# Mutating a minibinder against an Aureispira DUF4783 protein

The target is a DUF4783 domain-containing protein from Aureispira. Its binding site spans several strands and an adjoining loop, mixing aromatic and charged side chains.

Target sequence: MKTLLLLLVATTLYGQPDFKSVISAIKAGNTAGIGAYMDANVEVTVGDKDGIYAKSKAISVVSDFFKEHIPSNCSLVHSGAARDEASYYCIGNLSAKGAQYRVYIFFKKVGGTYLIQEMRFEKE

Starting 65-residue minibinder: DEEETEDEVDRKIFRKAAELYSIARKNPGVSEEIIEALFSGLENEADSLEAVDEIFDKAIEIILQ

Backbone model:
């Protein structure tokens, strides 16, 4: 009987990634702003290109993608924790130059701050 | 025992959540409440690489039924 009330007790006491700031930076094509949330090494997937890059190269990869596909809108559609507050992820919808992309971003807590570990841009 | 790293399980949850989202979008007849419950199950009940697969497979069966 009280199972539904337990679902409502899910607390926000634990810290979370700044999903809205990252999504807003993507919408603006602000790759320096995205880079502020990146760990030292980030896996980036754009189309067929997939690699693990140092932060500065990851920023360049995303910047090159945005040069060809200028963002016009990006919205957060889902976010969740991966088992524990050690890791989080979010899913966004990106509109860029007449195409739609799903954006998947994986965060891990590193030294008390949630930093991007992986970003995936998949064309719809 | 549980020698699978927590990072590997967490990353698999992330990858499967991305797949779940993609499939849910292609099946708009499934209520938002059901979709939210499926994400919650994947996020909160998976404690191993194998459990992630089992939970994901059950979620897909629910969506496609």
């Amino acid at each position: 009987m009280k199972t539904l009330l337990l679902l409502l007790v899910a607390t926000t006491l634990y810290g979370q990634p700044d999903f809205k700031s990252v999504i807003s930076a993507i919408k603006a094509g602000n790759t320096a702003g995205i880079g502020a949330y990146m760990d030292a090494n980030v896996e980036v997937t754009v189309g067929d290109k997939d690699g693990i890059y140092a932060k500065s190269k990851a920023i360049s990869v995303v910047s090159d993608f945005f040069k060809e596909h200028i963002p016009s809108n990006c919205s957060l559609v889902h976010s969740g924790a991966a088992r524990d507050e050690a890791s989080y992820y979010c899913i966004g919808n990106l509109s860029a130059k007449g195409a739609q992309y799903r954006v998947y971003i994986f965060f891990k807590k590193v030294g008390g701050t949630y930093l991007i570990q992986e970003m995936r841009f998949e064309k719809e | 025992d549980e020698e699978e790293t927590e990072d590997e399980v967490d990353r698999k949850i992330f990858r499967k959540a991305a797949e779940l989202y993609s499939i849910a979008r292609k099946n708009p007849g499934v209520s938002e409440e059901i979709i939210e419950a499926l994400f919650s199950g994947l996020e909160n009940e998976a404690d191993s690489l194998e459990a992630v697969d089992e939970i994901f497979d059950k979620a897909i069966e629910i969506i496609l039924q």

All structures and binding effects here are computed and would need confirming by experiment. Each variant mutates the incumbent, the best binder so far, and is compared with it.

## F39→I/E43→V

Binder F39 rests against target H78. Binder E43 hydrogen-bonds to target H78, Y89 and the R83 backbone. Does F39→I/E43→V reduce affinity?

Prediction: Yes, it reduces the computed affinity. No reliable pose emerges. Valine cannot reproduce glutamate's side-chain hydrogen bonds, which may matter, but either mutation could be responsible.

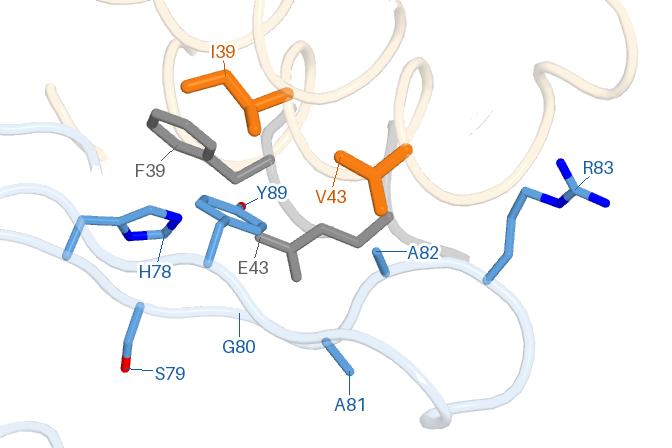
Binder F39→I/E43→V near target H78, G80 and Y89, with old side chains gray, new ones orange and target residues blue. Dashes in these pictures mark polar contacts in a single prediction; the description keeps to bonds found in a majority of the models.

## S22→M/A46→Q

Binder S22 hydrogen-bonds to target R102, while A46, in a binder loop, grazes target R83. Suppose S22→M/A46→Q is introduced: what happens to binding?

Prediction: It probably weakens. Methionine lies against R102 without the hydrogen bond, and glutamine still only grazes R83. Losing the polar contact is a plausible cause.

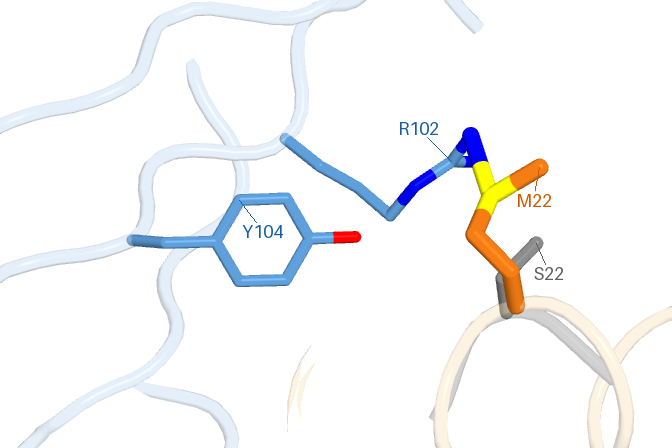
Binder S22→M beside target R102 and Y104.

## D10→N

In the binder's first helix, D10 forms a salt bridge with target R83, hydrogen-bonds to S87 and touches A82 and F106. Could D10→N boost binding?

Prediction: No, binding likely stays level, and the incumbent remains. Asparagine keeps the packing against target A82, S87 and F106 but loses the salt bridge and hydrogen bond. Shape may matter more than charge here.

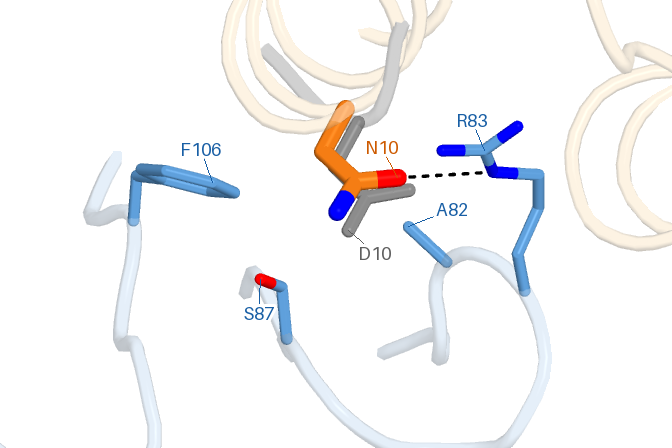
Binder D10→N among target A82, R83, S87 and F106.

## D7→N/F14→W/R25→H

Binder D7 pairs with target K108, binder F14 nestles among target Y89, Y104, I105, F106, E118 and R120, and binder R25 skims target N93 and E124. Would you expect D7→N/F14→W/R25→H to help engagement?

Prediction: No, it should hinder it. Tryptophan retains only Y89 and F106, asparagine trades the salt bridge for a hydrogen bond, and histidine brushes target R102. The larger ring at binder position 14 may fit poorly, though its effect is not isolated.

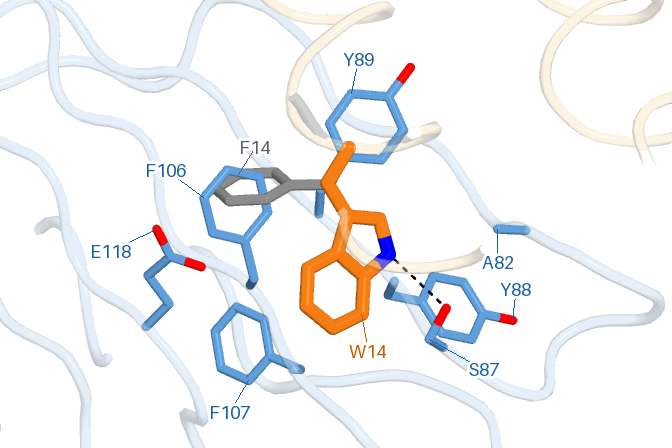
Binder F14→W near target Y89, F106 and E118.

## D7→L/R11→F/A17→L

Binder D7 and R11 form salt bridges with target K108 and E118, respectively, and binder A17 touches target Y89. With D7→L/R11→F/A17→L swapped in, does the binder hold on any differently?

Prediction: Yes, its modelled hold weakens. Its placement is uncertain, so the new contacts are unknown. Putting hydrophobic groups opposite charged partners may be costly.

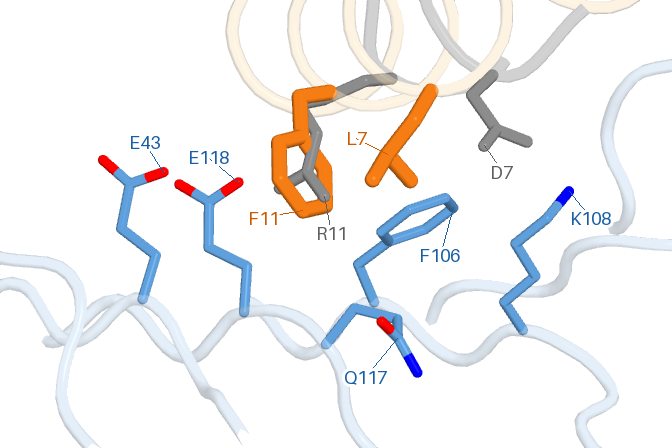
Binder D7→L/R11→F near target F106, K108 and E118.

## R15→H

On the first helix, binder R15 forms salt bridges with target E43 and E118 but sits near the positive target R120. Does R15→H reduce affinity?

Prediction: No, it raises the predicted affinity, and this variant becomes the incumbent. Histidine touches and hydrogen-bonds to E118. Being smaller and mostly neutral, it probably relieves repulsion from R120 enough to offset the lost salt bridges.

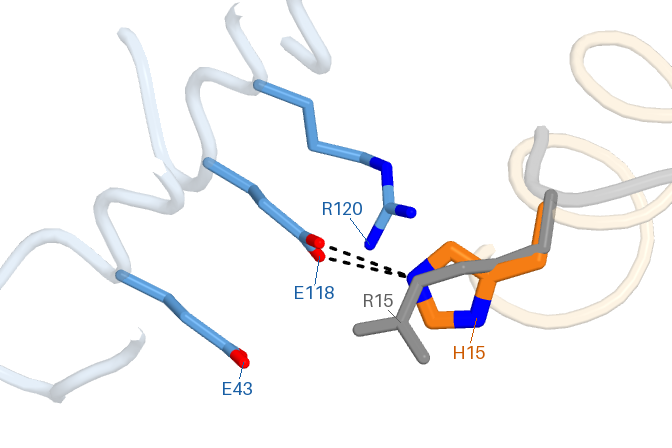
Binder R15→H beside target E43, E118 and R120.

## F14→K/R25→Y

Binder F14 occupies the aromatic patch of target Y89, Y104 and F106. Binder R25 now touches target R102 and pairs with E124. Suppose F14→K/R25→Y is introduced: how does binding respond?

Prediction: It probably weakens greatly. The complex cannot be modelled with confidence. Burying a charge in the aromatic patch is a likely liability, though the tyrosine may contribute.

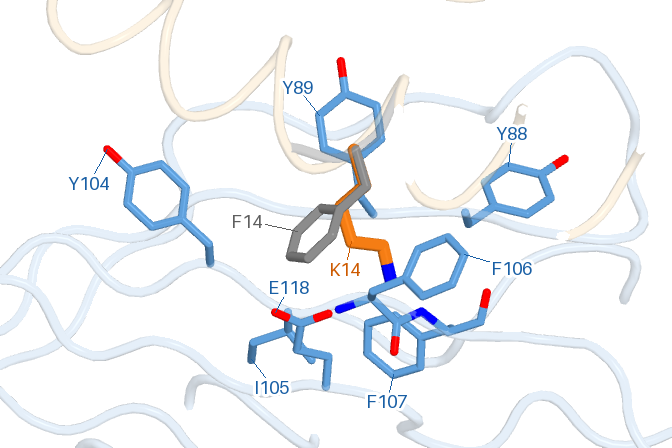
Binder F14→K, laid onto the incumbent's pose, near target Y89, Y104 and F106.

## D10→N/S40→K

Binder D10 pairs with target R83 but now also lies near the negative target D84. Binder S40, in the second helix, has no lasting contact. Could D10→N/S40→K strengthen binding?

Prediction: Yes, it likely does, and both mutations carry forward. Asparagine hydrogen-bonds to D84, plausibly replacing a repulsion, while lysine finds no regular partner. D10→N alone makes little difference in the starting design, so the gain may depend on the lysine or on the changed background.

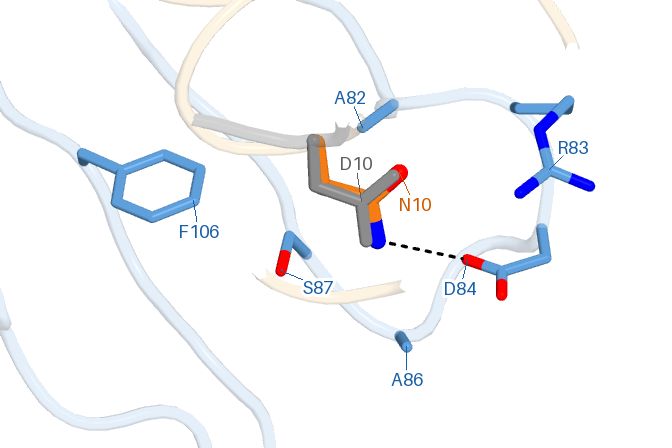
Binder D10→N near target A82, R83, D84 and S87.

## E43→W

From the second helix, binder E43 hydrogen-bonds to target H78, Y89 and the R83 backbone. Would you expect E43→W to help engagement?

Prediction: No, it should hinder it severely. Tryptophan presses against target A82, Y89 and F106 but makes none of those bonds, and binder N10 loses target A82 and D84. The bulky ring apparently disrupts a polar network that extra packing cannot replace.

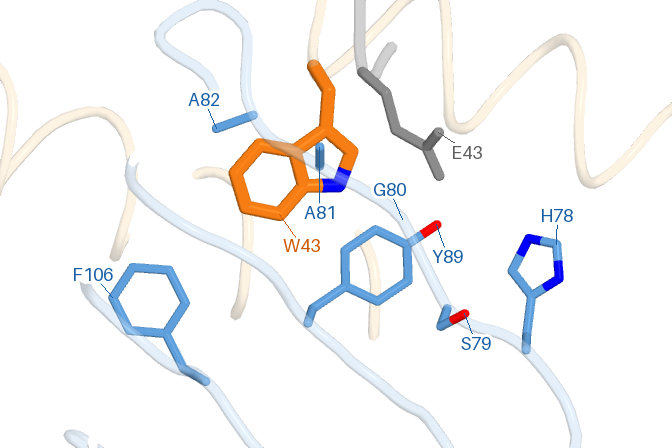
Binder E43→W among target H78, A82, Y89 and F106.

## E6→Q/R25→K/S31→T

Binder E6 and R25 sit near like charges, target D84 and R102 respectively, although R25 also pairs with target E124. Binder loop residue S31 has no stable contact. Does swapping in E6→Q/R25→K/S31→T alter the hold?

Prediction: Yes, the binder is expected to hold on better, making this the incumbent. Glutamine touches D84 without a charge, lysine scarcely reaches R102, and threonine stays unengaged. Binder S22 and E36 gain hydrogen bonds to target E122 and H78, respectively. Reduced repulsion may underlie the joint gain.

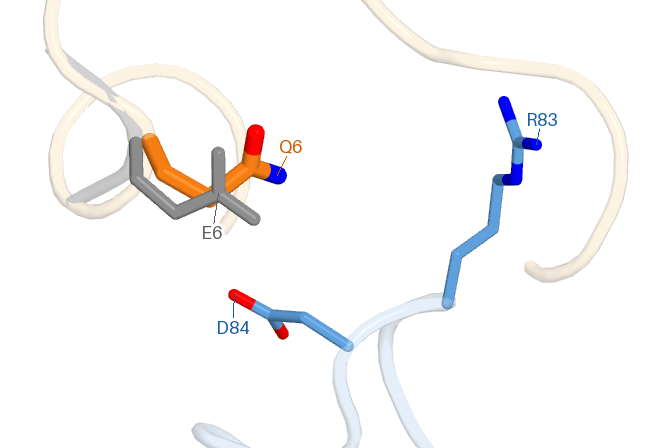
Binder E6→Q beside target R83 and D84.

## A17→F/N44→T/D47→L

Binder A17 touches target Y89. Binder N44 and D47 meet target R83 through a backbone hydrogen bond and a salt bridge, respectively. Does A17→F/N44→T/D47→L reduce affinity?

Prediction: Yes, computed affinity falls sharply. Phenylalanine additionally reaches target I91, threonine keeps the backbone bond, and leucine merely touches R83. Binder S22 loses its bonds to target R102 and E122, suggesting that added bulk shifts the first helix.

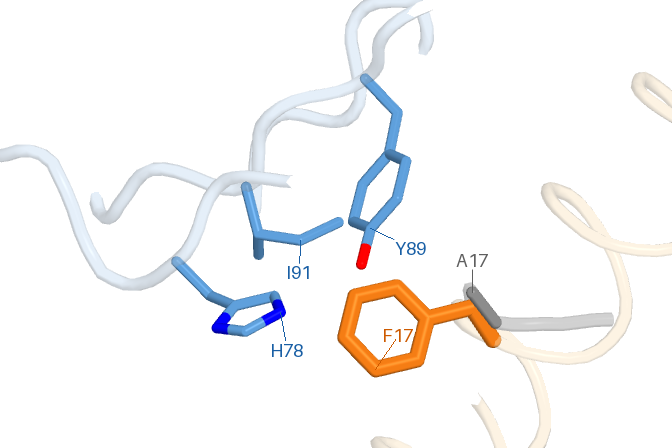
Binder A17→F near target H78, Y89 and I91.

## F14→M

Binder F14 spans the target's aromatic patch and reaches target R120. Suppose F14→M is introduced: what happens to binding?

Prediction: It probably becomes much weaker. Methionine keeps the same neighbors except R120, while binder R11 loses target E43 and binder Y21 loses target Y104. This lone mutation suggests that phenylalanine's rigid, flat shape matters beyond its hydrophobicity.

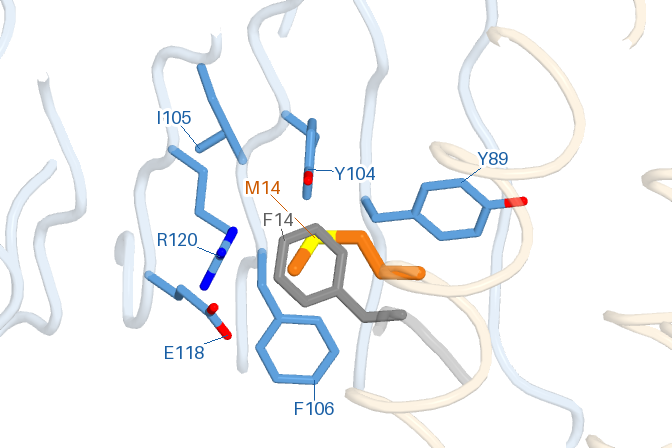
Binder F14→M among target Y89, Y104, F106 and R120.

## D7→E/F39→Y

Binder D7 pairs with target K108, and binder F39 lies against target H78 and I91. Could D7→E/F39→Y boost binding?

Prediction: No, it likely reduces binding substantially. Both new residues keep their partners, so local contacts do not explain the drop. Elsewhere, polar links to target E43, R83 and E122 disappear, perhaps because accommodating the tyrosine hydroxyl moves the binder.

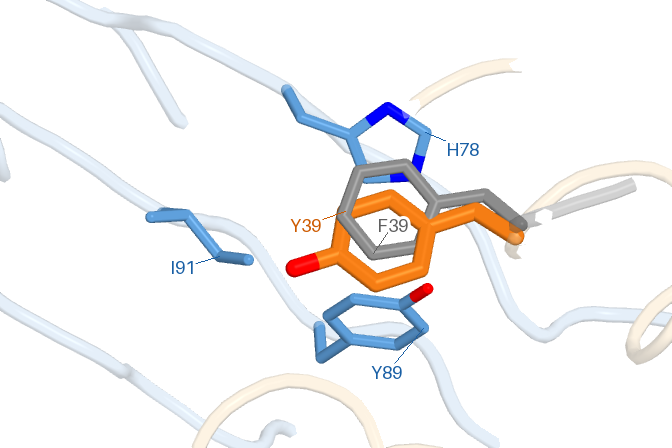
Binder F39→Y beside target H78, Y89 and I91.

## R11→M/E36→K

Binder R11 bridges target E43 and E118 while leaning on F106. Binder E36 hydrogen-bonds to target H78. Would you expect R11→M/E36→K to help engagement?

Prediction: No, it should hinder it. Methionine keeps only F106, and lysine makes no persistent contact. The lost polar pairings probably account for the decline, in unknown shares.

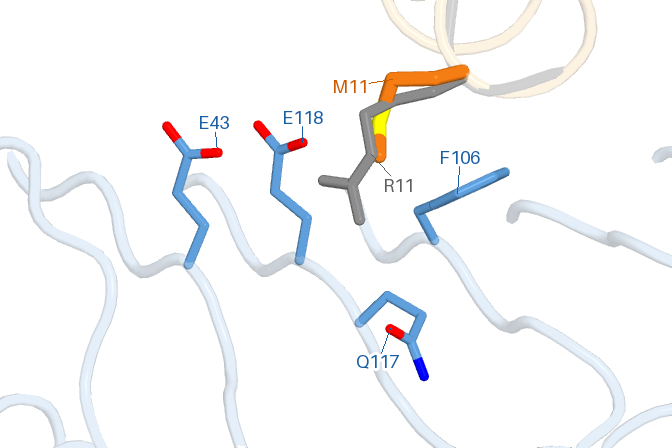
Binder R11→M near target E43, F106 and E118.

## D7→Q/A18→S/F39→Y

Binder D7 pairs with target K108, binder A18 sits against target Y104, and binder F39 touches target H78 and I91. With D7→Q/A18→S/F39→Y swapped in, does the hold change?

Prediction: Yes, the modelled hold is far weaker. Glutamine replaces the salt bridge with a hydrogen bond, and tyrosine keeps the same neighbors. The new serine bonds to target R102, while binder S22 loses that partner. Tyrosine's presence in another large drop casts suspicion on it without proving it the cause.

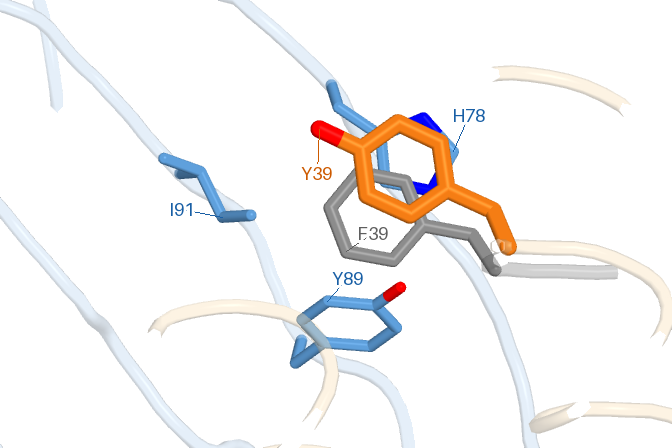
Binder F39→Y with target H78, Y89 and I91.

## N10→M/S22→V/E36→S

Binder N10 hydrogen-bonds to target D84, binder S22 to target R102 and E122, and binder E36 to target H78. Does N10→M/S22→V/E36→S lower affinity?

Prediction: Yes, predicted affinity drops steeply. Methionine settles against target A81, A82, Y89 and F106, valine has no consistent partner, and serine only brushes H78. The new packing apparently cannot repay the lost hydrogen bonds.

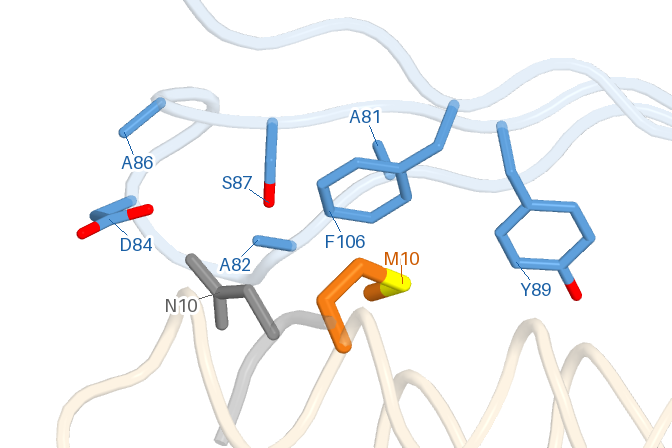
Binder N10→M among target A81, A82, D84, Y89 and F106.

## R11→Y/A17→G/E36→K

Binder R11 bridges target E43 and E118, binder A17 touches target Y89, and binder E36 bonds to target H78. Suppose R11→Y/A17→G/E36→K is introduced: how does binding fare?

Prediction: It probably weakens greatly. Tyrosine turns the salt bridges into hydrogen bonds, while glycine and lysine make no lasting contact. Lost charge pairing may be compounded by glycine loosening the first helix.

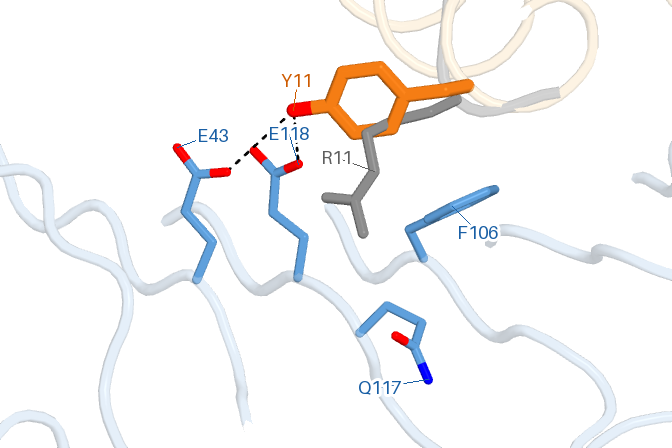
Binder R11→Y beside target E43, F106 and E118.

## D7→E/I13→V/F39→L

Binder D7 pairs with target K108, binder I13 now lacks a regular partner, and binder F39 touches target H78 and I91. Could D7→E/I13→V/F39→L boost binding?

Prediction: Yes, it likely does, and this variant becomes the incumbent. Glutamate keeps the salt bridge and adds packing against K108, valine stays unengaged, and leucine retains only H78. The contacts do not clearly explain the gain. Since D7→E also appears in a much poorer variant alongside F39→Y, leucine may suit that spot better than tyrosine, though I13→V could contribute.

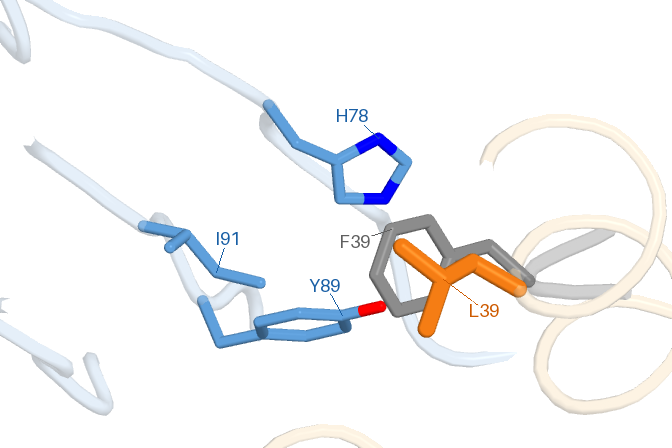
Binder F39→L near target H78, Y89 and I91.

## The resulting design

The best design carries E6→Q/D7→E/D10→N/I13→V/R15→H/R25→K/S31→T/F39→L/S40→K. It is predicted to bind far better than the starting design, and its interface is modelled with confidence.

Final sequence: DEEETQEEVNRKVFHKAAELYSIAKKNPGVTEEIIEALLKGLENEADSLEAVDEIFDKAIEIILQ

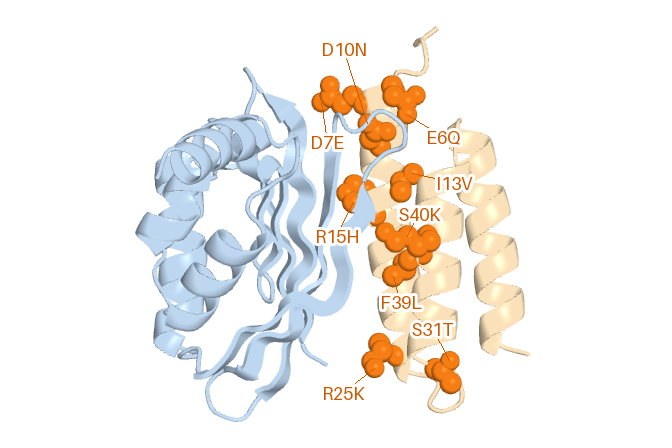
The final complex, with the target pale blue, the binder pale orange and side chains that differ from the start as orange spheres.

## What this target wants from a binder

The predictions favor a first helix that sets F14 into the aromatic patch of target Y89, Y104 and F106. Even methionine is a poor substitute there. Further along, the small binder residues A17 and A18 sit against target Y89 and Y104, and binder Y21 covers target V77, I91, R102 and Y104.

Around this core, they favor matched polar groups: an acid at binder position 7 for target K108, arginine at 11 for target E43 and E118, and serine at 22 for target R102 and E122. Where like charges would meet, neutral polar residues appear preferable, with binder Q6 and N10 beside target D84, and binder H15 replacing an arginine near target R120. Only the histidine's benefit is shown in isolation.

On the second helix, they favor binder E43 bonding to target H78 and Y89, with binder E36 and L39 also against H78. In the final model, binder K40 reaches the backbone of target S79.

The predictions argue against trading these polar contacts for hydrophobic bulk. Less certainly, because the evidence comes from combined mutations, they also discourage tyrosine at binder position 39, lysine or tryptophan at 14, and either glycine or a large side chain at 17.